User: A phenylalanine in one of the target's loops sits against several nanobody side chains at once. The target is an XRE family transcriptional regulator from Bacteroidota.

Target sequence: MDIQMEIFLKLLETVHFNQSEFARIVGKPPERVSEWKNGKHLPSFKQLLVMADKLGYNLNVELVKQRKIKKA

Starting nanobody, numbered sequentially along the chain: QVQLQESGGGLVQPGGSLTLSCAASGYWSNILVIGWFRQAPGKENEGVAAINKRLGTLTYADSVKGRFTISRDNAKDTVYLRMNSLKPEDTAIYYCASLAYDTELGYNSDYWGQGTQVTVSS

Computed backbone of the complex, before any changes:
Amino acid sequence: MDIQMEIFLKLLETVHFNQSEFARIVGKPPERVSEWKNGKHLPSFKQLLVMADKLGYNLNVELVKQRKIKKA
Amino acid sequence: QVQLQESGGGLVQPGGSLTLSCAASGYWSNILVIGWFRQAPGKENEGVAAINKRLGTLTYADSVKGRFTISRDNAKDTVYLRMNSLKPEDTAIYYCASLAYDTELGYNSDYWGQGTQVTVSS
């Protein structure tokens, strides 16, 4: 799953997946939200940041160091 | 095809309890999010509770937090909504709904059950 899709679903989760409420809060047509849900077109990271802010959230990105040794 | 079947609705007195079930047989592995919506007479449809299957996270509407619990049984491809301390304002048709990858379409679609009536009357 694309990271943009994952973030979008987390944002939609904040309004309990109520698509109409989501669209109203972030100021987008419900059709646009439906397009994002189907996954053919995803919001950009800039759009995700703006939508998160409108929902009252900050998006933070962290790098987590992988283990040096992996089994083959 | 995805098929959602709700059960468990009924008439209950205030303060009572009910458990709703939603069977999602056949497409469980393709589901991204599954949960419950409700629609009371003259009101908009609202999200009640949901499971993000990939992350394992749960969400609840503020109006039901502490009273409702969503859970799943992966062996039965079933989601449950346990409703305690029921109030008249919980009266609604409850729908099981999911966002799932549709292998025939090649993208995600919404799937809805037929609904089950919950009535809380004094």

What surrounds that residue?

Reply: The target's Phe17 meets the binder's Val33, Phe37, Ala50 and Thr59. CDR2 also reaches the target's Glu6, Lys10, Glu13 and His16, while CDR3 meets Lys37, Asn38 and Lys40. All structures and binding effects here are computed, and none is measured.

User: What does Ser109→Arg do? This CDR3 serine has no lasting contact with the target.

Reply: Predicted affinity is higher, and this design becomes the current lead. The arginine makes no lasting contact either, so the contacts don't explain the gain.

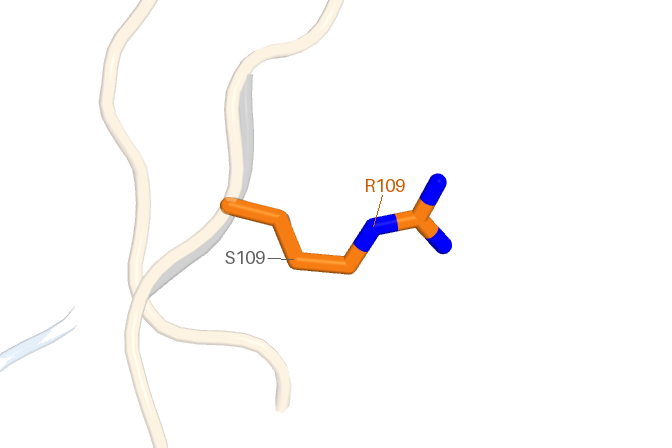
Ser109→Arg has no target residue near enough to draw; in close-ups, old side chains are gray, new ones orange and target residues blue. Dashes in these pictures mark polar contacts in a single prediction; the text follows the consensus of the predictions, so the two can differ.

User: How about Thr59→Asp + Leu99→Asp? Thr59, in CDR2, hydrogen-bonds to the target's His16 and Glu13 backbone, and lies against both residues and Phe17. Leu99, in CDR3, rests on the target's Lys37.

Reply: The pair is expected to hurt badly, and no reliable binding arrangement emerges. Asp59 could repel Glu13, and Asp99 gives up a nonpolar surface, but either could be responsible.

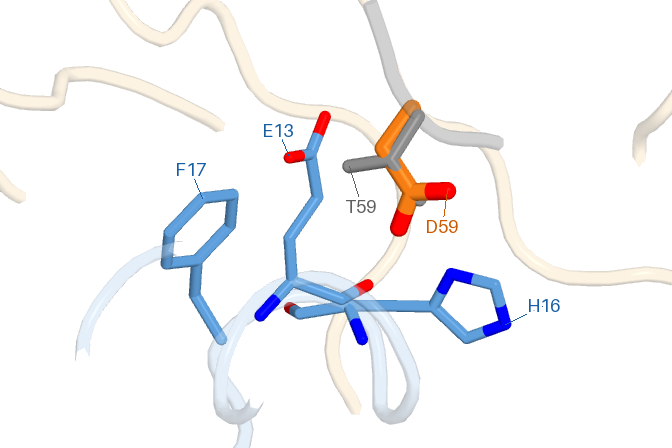
Thr59→Asp with the target's Glu13, His16 and Phe17.

User: And the opposite charge, in Thr59→Lys + Tyr107→Ile? Tyr107, in CDR3, leans on the target's Asn38 and Lys40.

Reply: Predicted affinity is much lower, with the binder's placement uncertain. A long lysine may not reproduce threonine's short-range hydrogen bonds, though losing the ring at 107 could also matter.

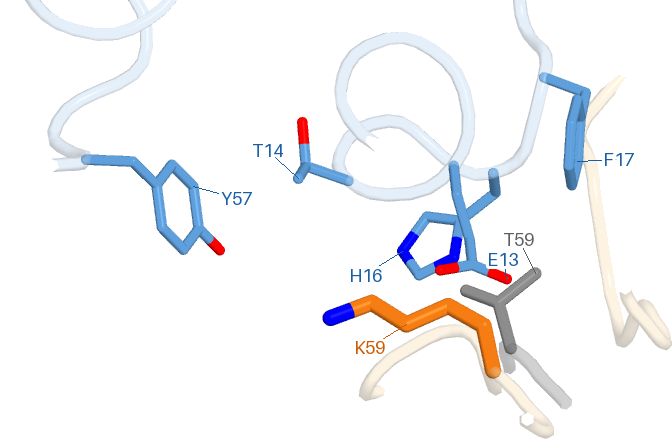
Thr59→Lys with the target's Glu13, Thr14, His16, Phe17 and Tyr57.

User: What about Val33→Ile + Tyr107→Gln? Val33, in CDR1, touches the target's Phe17, and Tyr107 covers Asn38 and Lys40.

Reply: This design has lower predicted affinity than the current lead. Ile33 keeps Phe17 and adds the target's Leu9, while Gln107 keeps both of tyrosine's partners. Glutamine may cover them less well than a flat ring, but the swaps can't be separated.

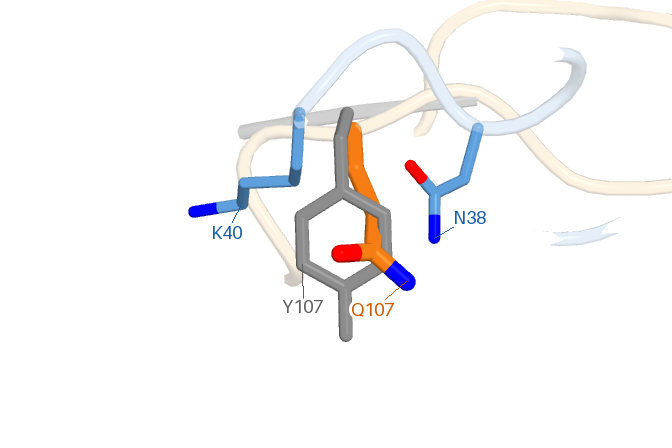
Tyr107→Gln with the target's Asn38 and Lys40.

User: How does Leu32→Ser + Tyr107→Trp fare? Leu32, in CDR1, touches the target's Met1, and Tyr107 has the same neighbours as before.

Reply: Predicted affinity falls sharply, and the complex can't be modelled with confidence. Serine removes a hydrophobic side chain, and tryptophan may be too bulky beside Asn38 and Lys40; either is plausible.

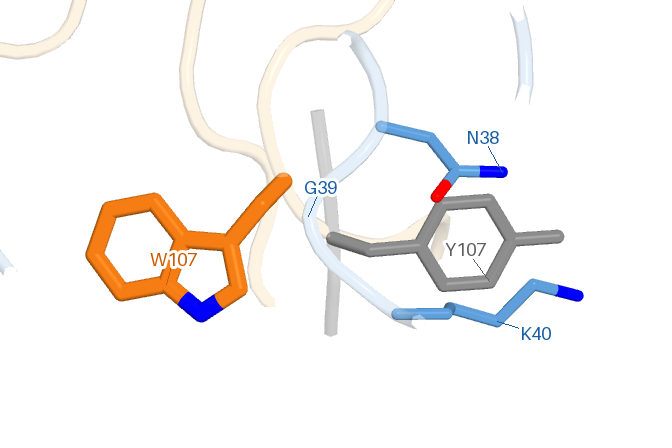
Tyr107→Trp, laid onto the earlier design's pose, with the target's Asn38, Gly39 and Lys40.

User: Take Arg54→Thr + Asn108→Ser. Arg54, in CDR2, touches the target's Met1 and forms a salt bridge with Glu6. Asn108, in CDR3, hydrogen-bonds to the target's Lys37 backbone and sits against Asn38, bonding to it backbone to backbone.

Reply: These swaps are expected to hurt. Thr54 keeps only Met1, and Ser108 holds Asn38 but loses the Lys37 bond, perhaps because it is too short. The binder's Asn52 gains a hydrogen bond to Glu13 and contact with Phe17, apparently without making up the difference.

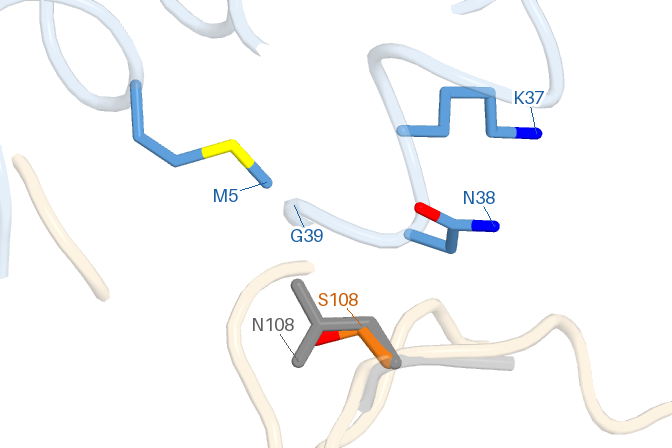
Asn108→Ser with the target's Met5, Lys37, Asn38 and Gly39.

User: And Arg54→His + Thr57→Lys? Arg54 pairs with Glu6, and Thr57, also in CDR2, hydrogen-bonds to the target's Glu13.

Reply: Predicted affinity is far lower, and no dependable pose is found. Lysine might seem to suit a glutamate, but it may overshoot Glu13 or be repelled by the target's Lys10. The histidine's share is unknown.

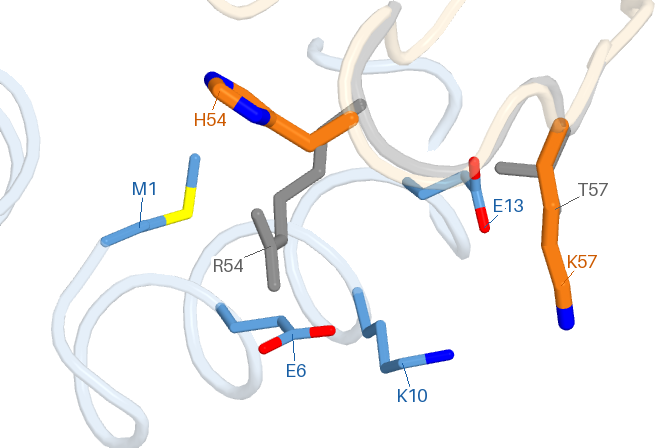
Arg54→His + Thr57→Lys with the target's Met1, Glu6, Lys10 and Glu13.

User: What happens with Val33→Tyr + Leu58→Ile? Val33 touches Phe17, while Leu58, in CDR2, only grazes Glu13.

Reply: The pair is expected to help, and both swaps join the current lead. Tyr33 lies against the target's Leu9 and Phe17 and hydrogen-bonds to Lys37, while Asn52 picks up Glu13 and Phe17. Ile58 still only grazes Glu13. A ring spanning the hydrophobic patch, with a hydroxyl for the lysine, is the likelier explanation, though both swaps come together.

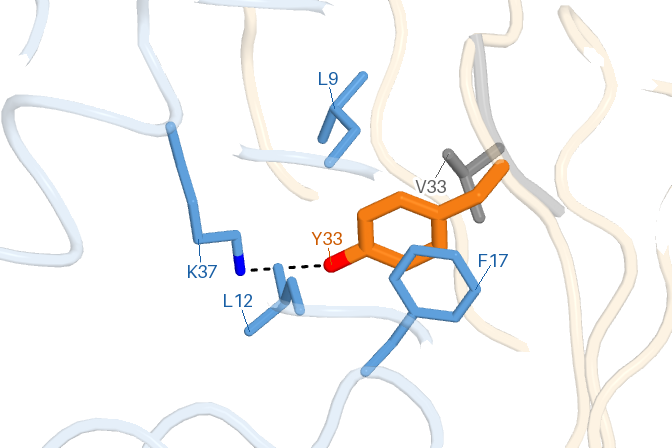
Val33→Tyr with the target's Leu9, Leu12, Phe17 and Lys37.

User: What does Tyr33→Ile do alone, replacing the ring that reaches Leu9, Phe17 and Lys37?

Reply: It lowers predicted affinity. Ile33 touches only Phe17; the binder's Leu32 also loses Leu9, and Asn52 loses Glu13 and Phe17. This isolates tyrosine's advantage over isoleucine, which probably comes from its reach and hydroxyl.

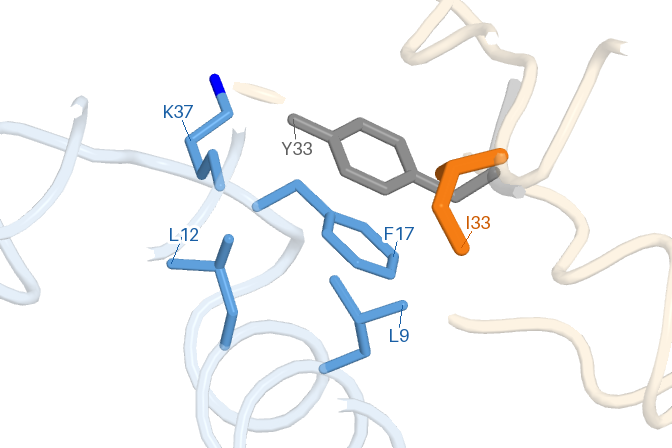
Tyr33→Ile with the target's Leu9, Leu12, Phe17 and Lys37.

User: What about Arg54→Glu + Asp110→Lys? Arg54 forms a salt bridge with the target's Glu6, and Asp110, in CDR3, forms one with Lys37.

Reply: A large drop in affinity is predicted, with no trustworthy arrangement of the chains. Each reversal would put like charges together, so repulsion is a reasonable inference at either site.

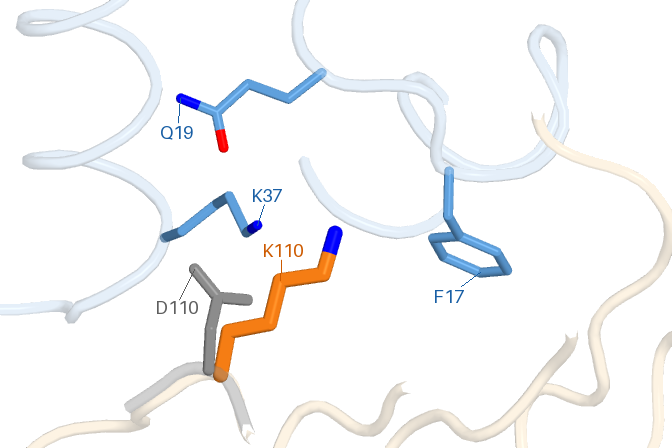
Asp110→Lys, laid onto the earlier design's pose, with the target's Phe17, Gln19 and Lys37.

User: And Asn108→Pro, where asparagine bonds to the backbones of Lys37 and Asn38?

Reply: This swap is expected to hurt greatly. Pro108 touches the target's Met5 and Asn38, and Asn52 settles against Glu13, but both hydrogen bonds at 108 vanish. Proline has neither a backbone NH nor a polar side chain, which probably explains the loss.

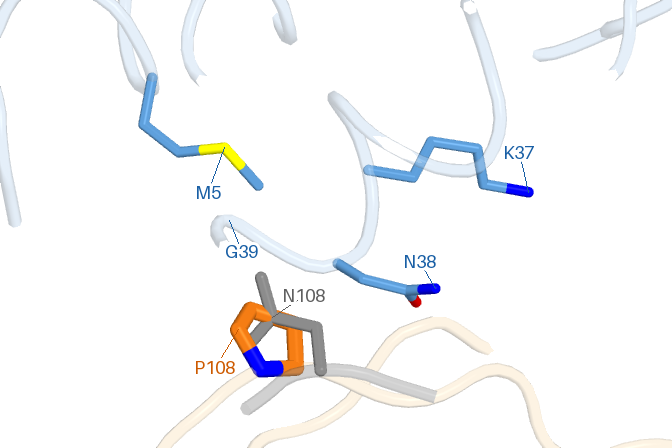
Asn108→Pro with the target's Met5, Lys37, Asn38 and Gly39.

User: How does Arg54→Ala + Gly56→Asn compare? Arg54 has its Met1 contact and Glu6 salt bridge; Gly56, in CDR2, has no consistent partner.

Reply: Predicted affinity is higher, making this the current lead. Ala54 keeps Met1 and gives up the salt bridge, while Asn56 finds no consistent partner. The contacts don't explain the gain or assign it to either swap. They do suggest that the bridge is dispensable, so its loss alone may not explain the earlier results at 54.

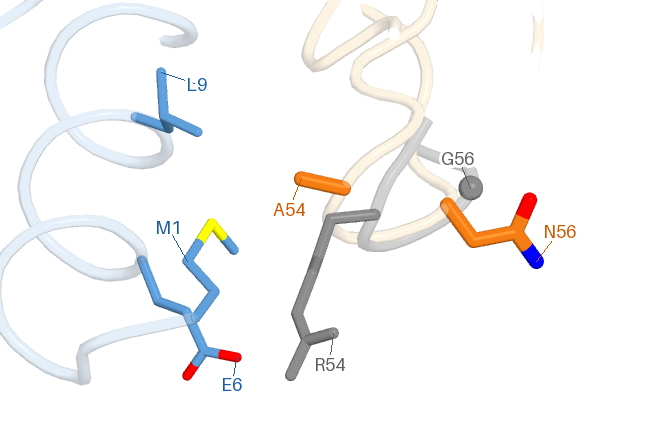
Arg54→Ala + Gly56→Asn with the target's Met1, Glu6 and Leu9.

User: What about Asn108→Phe, at the same position beside Lys37 and Asn38?

Reply: Here predicted affinity is lower. Phe108 keeps the contact and backbone bond with Asn38, and Asn52 rests against Glu13, but the bond to Lys37 disappears. Serine and proline lose it too, suggesting that asparagine's amide has the right length and polarity.

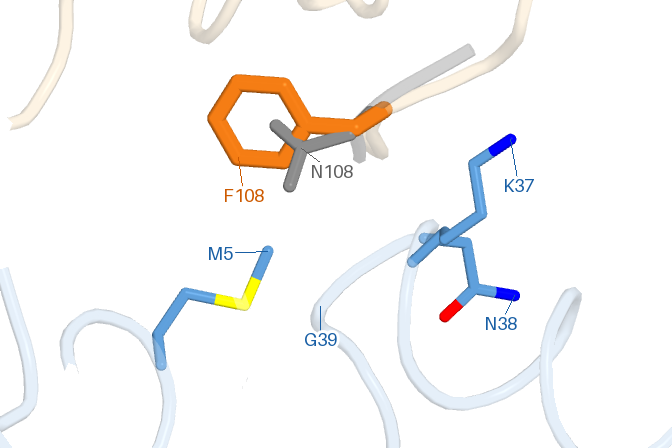
Asn108→Phe with the target's Met5, Lys37, Asn38 and Gly39.

User: Consider Tyr33→Trp + Thr59→Ser. Tyr33 now lies against the target's Leu9, Leu12 and Phe17 and bonds to Lys37. Thr59 still engages Glu13, His16 and Phe17.

Reply: Together they are expected to hurt severely. Trp33 keeps only Phe17, and Ser59 only touches Glu13, without its hydrogen bonds. The binder's Tyr60 loses its backbone bond to His16, although Phe37 gains the target's Asn18 and Asn52 touches Glu13. Tryptophan may fit poorly, and threonine's methyl may help position its hydroxyl; neither effect is isolated.

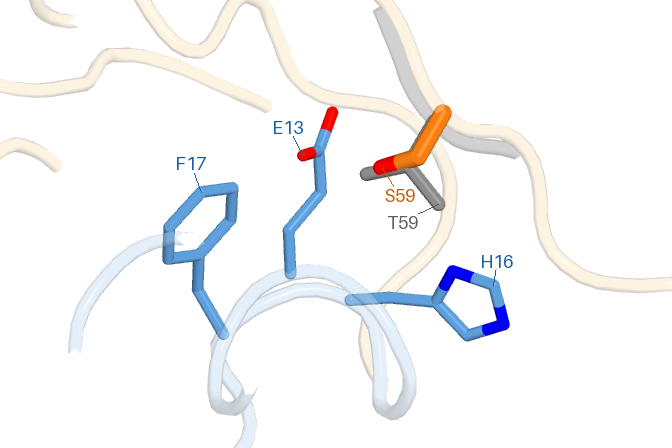
Thr59→Ser with the target's Glu13, His16 and Phe17.

User: And Tyr33→His + Leu99→Met? Tyr33 has those same partners, and Leu99 rests on Lys37.

Reply: The design comes out much lower in predicted affinity. Met99 still touches Lys37 and the binder's Phe37 gains Asn18, but His33 retains only Phe17. The smaller ring probably can't span the site, though methionine may contribute to the drop.

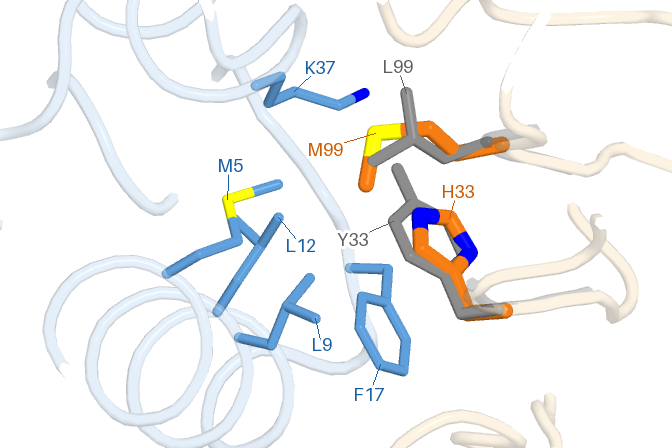
Tyr33→His + Leu99→Met with the target's Met5, Leu9, Leu12, Phe17 and Lys37.

User: What does Asn108→Glu do to the position that bonds with Lys37 and Asn38?

Reply: Predicted affinity is far lower, and the binder has no convincing placement. Asparagine bonds to the backbone of Lys37, probably donating to its carbonyl. Glutamate's charged side chain can't donate that bond, however attractive the nearby lysine looks.

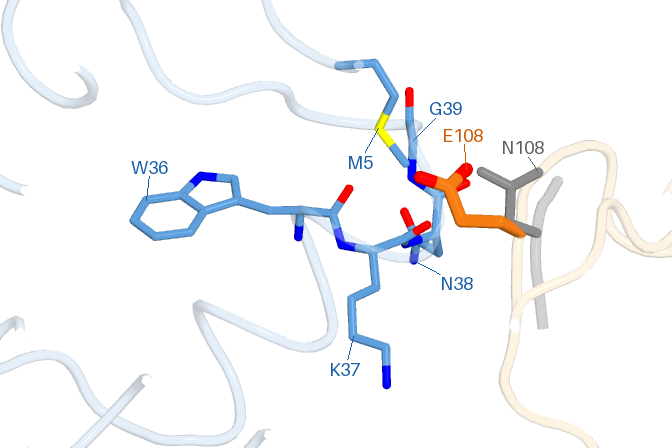
Asn108→Glu, laid onto the earlier design's pose, with the target's Met5, Trp36, Lys37, Asn38 and Gly39.

User: Which design is best overall?

Reply: The one carrying Val33→Tyr + Arg54→Ala + Gly56→Asn + Leu58→Ile + Ser109→Arg. Its predicted affinity is much higher than the starting nanobody's, and its interface is modelled with confidence.

Final sequence: QVQLQESGGGLVQPGGSLTLSCAASGYWSNILYIGWFRQAPGKENEGVAAINKALNTITYADSVKGRFTISRDNAKDTVYLRMNSLKPEDTAIYYCASLAYDTELGYNRDYWGQGTQVTVSS

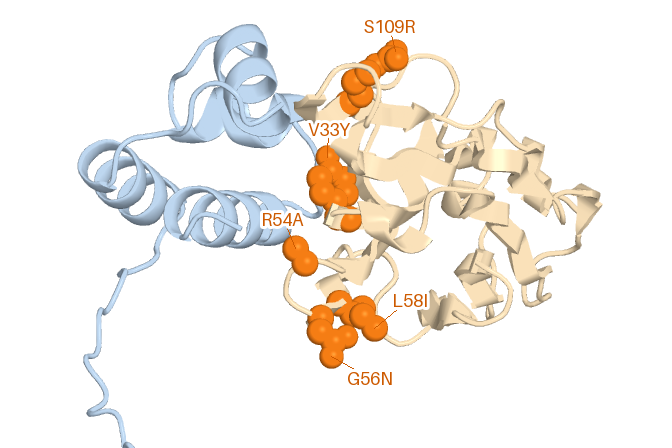
The final complex, with the target pale blue, the binder pale orange and side chains that differ from the start as orange spheres.

User: What does this target want from a binder?

Reply: The predictions favor enclosing the target's Phe17 with the binder's Tyr33, Phe37, Ala50, Asn52 and Thr59. Tyrosine suits 33 because its ring also covers Leu9 and Leu12 while its hydroxyl can reach Lys37. Position 108 favors asparagine, bonding to the backbones of Lys37 and Asn38. Single swaps support both preferences.

Paired swaps give weaker support for short hydroxyl-bearing threonines at 57 and 59 beside Glu13 and His16, nonpolar leucine at 99 and negative aspartate at 110 against Lys37, and a tyrosine ring at 107 over Asn38 and Lys40. Position 54 can be small, and Arg109 is favored for reasons the contacts don't reveal.

The predictions argue against replacing Tyr33 or Asn108, especially with proline or glutamate at 108. More tentatively, they disfavor charged side chains at 57 and 59, and facing Glu6 or Lys37 with a like charge.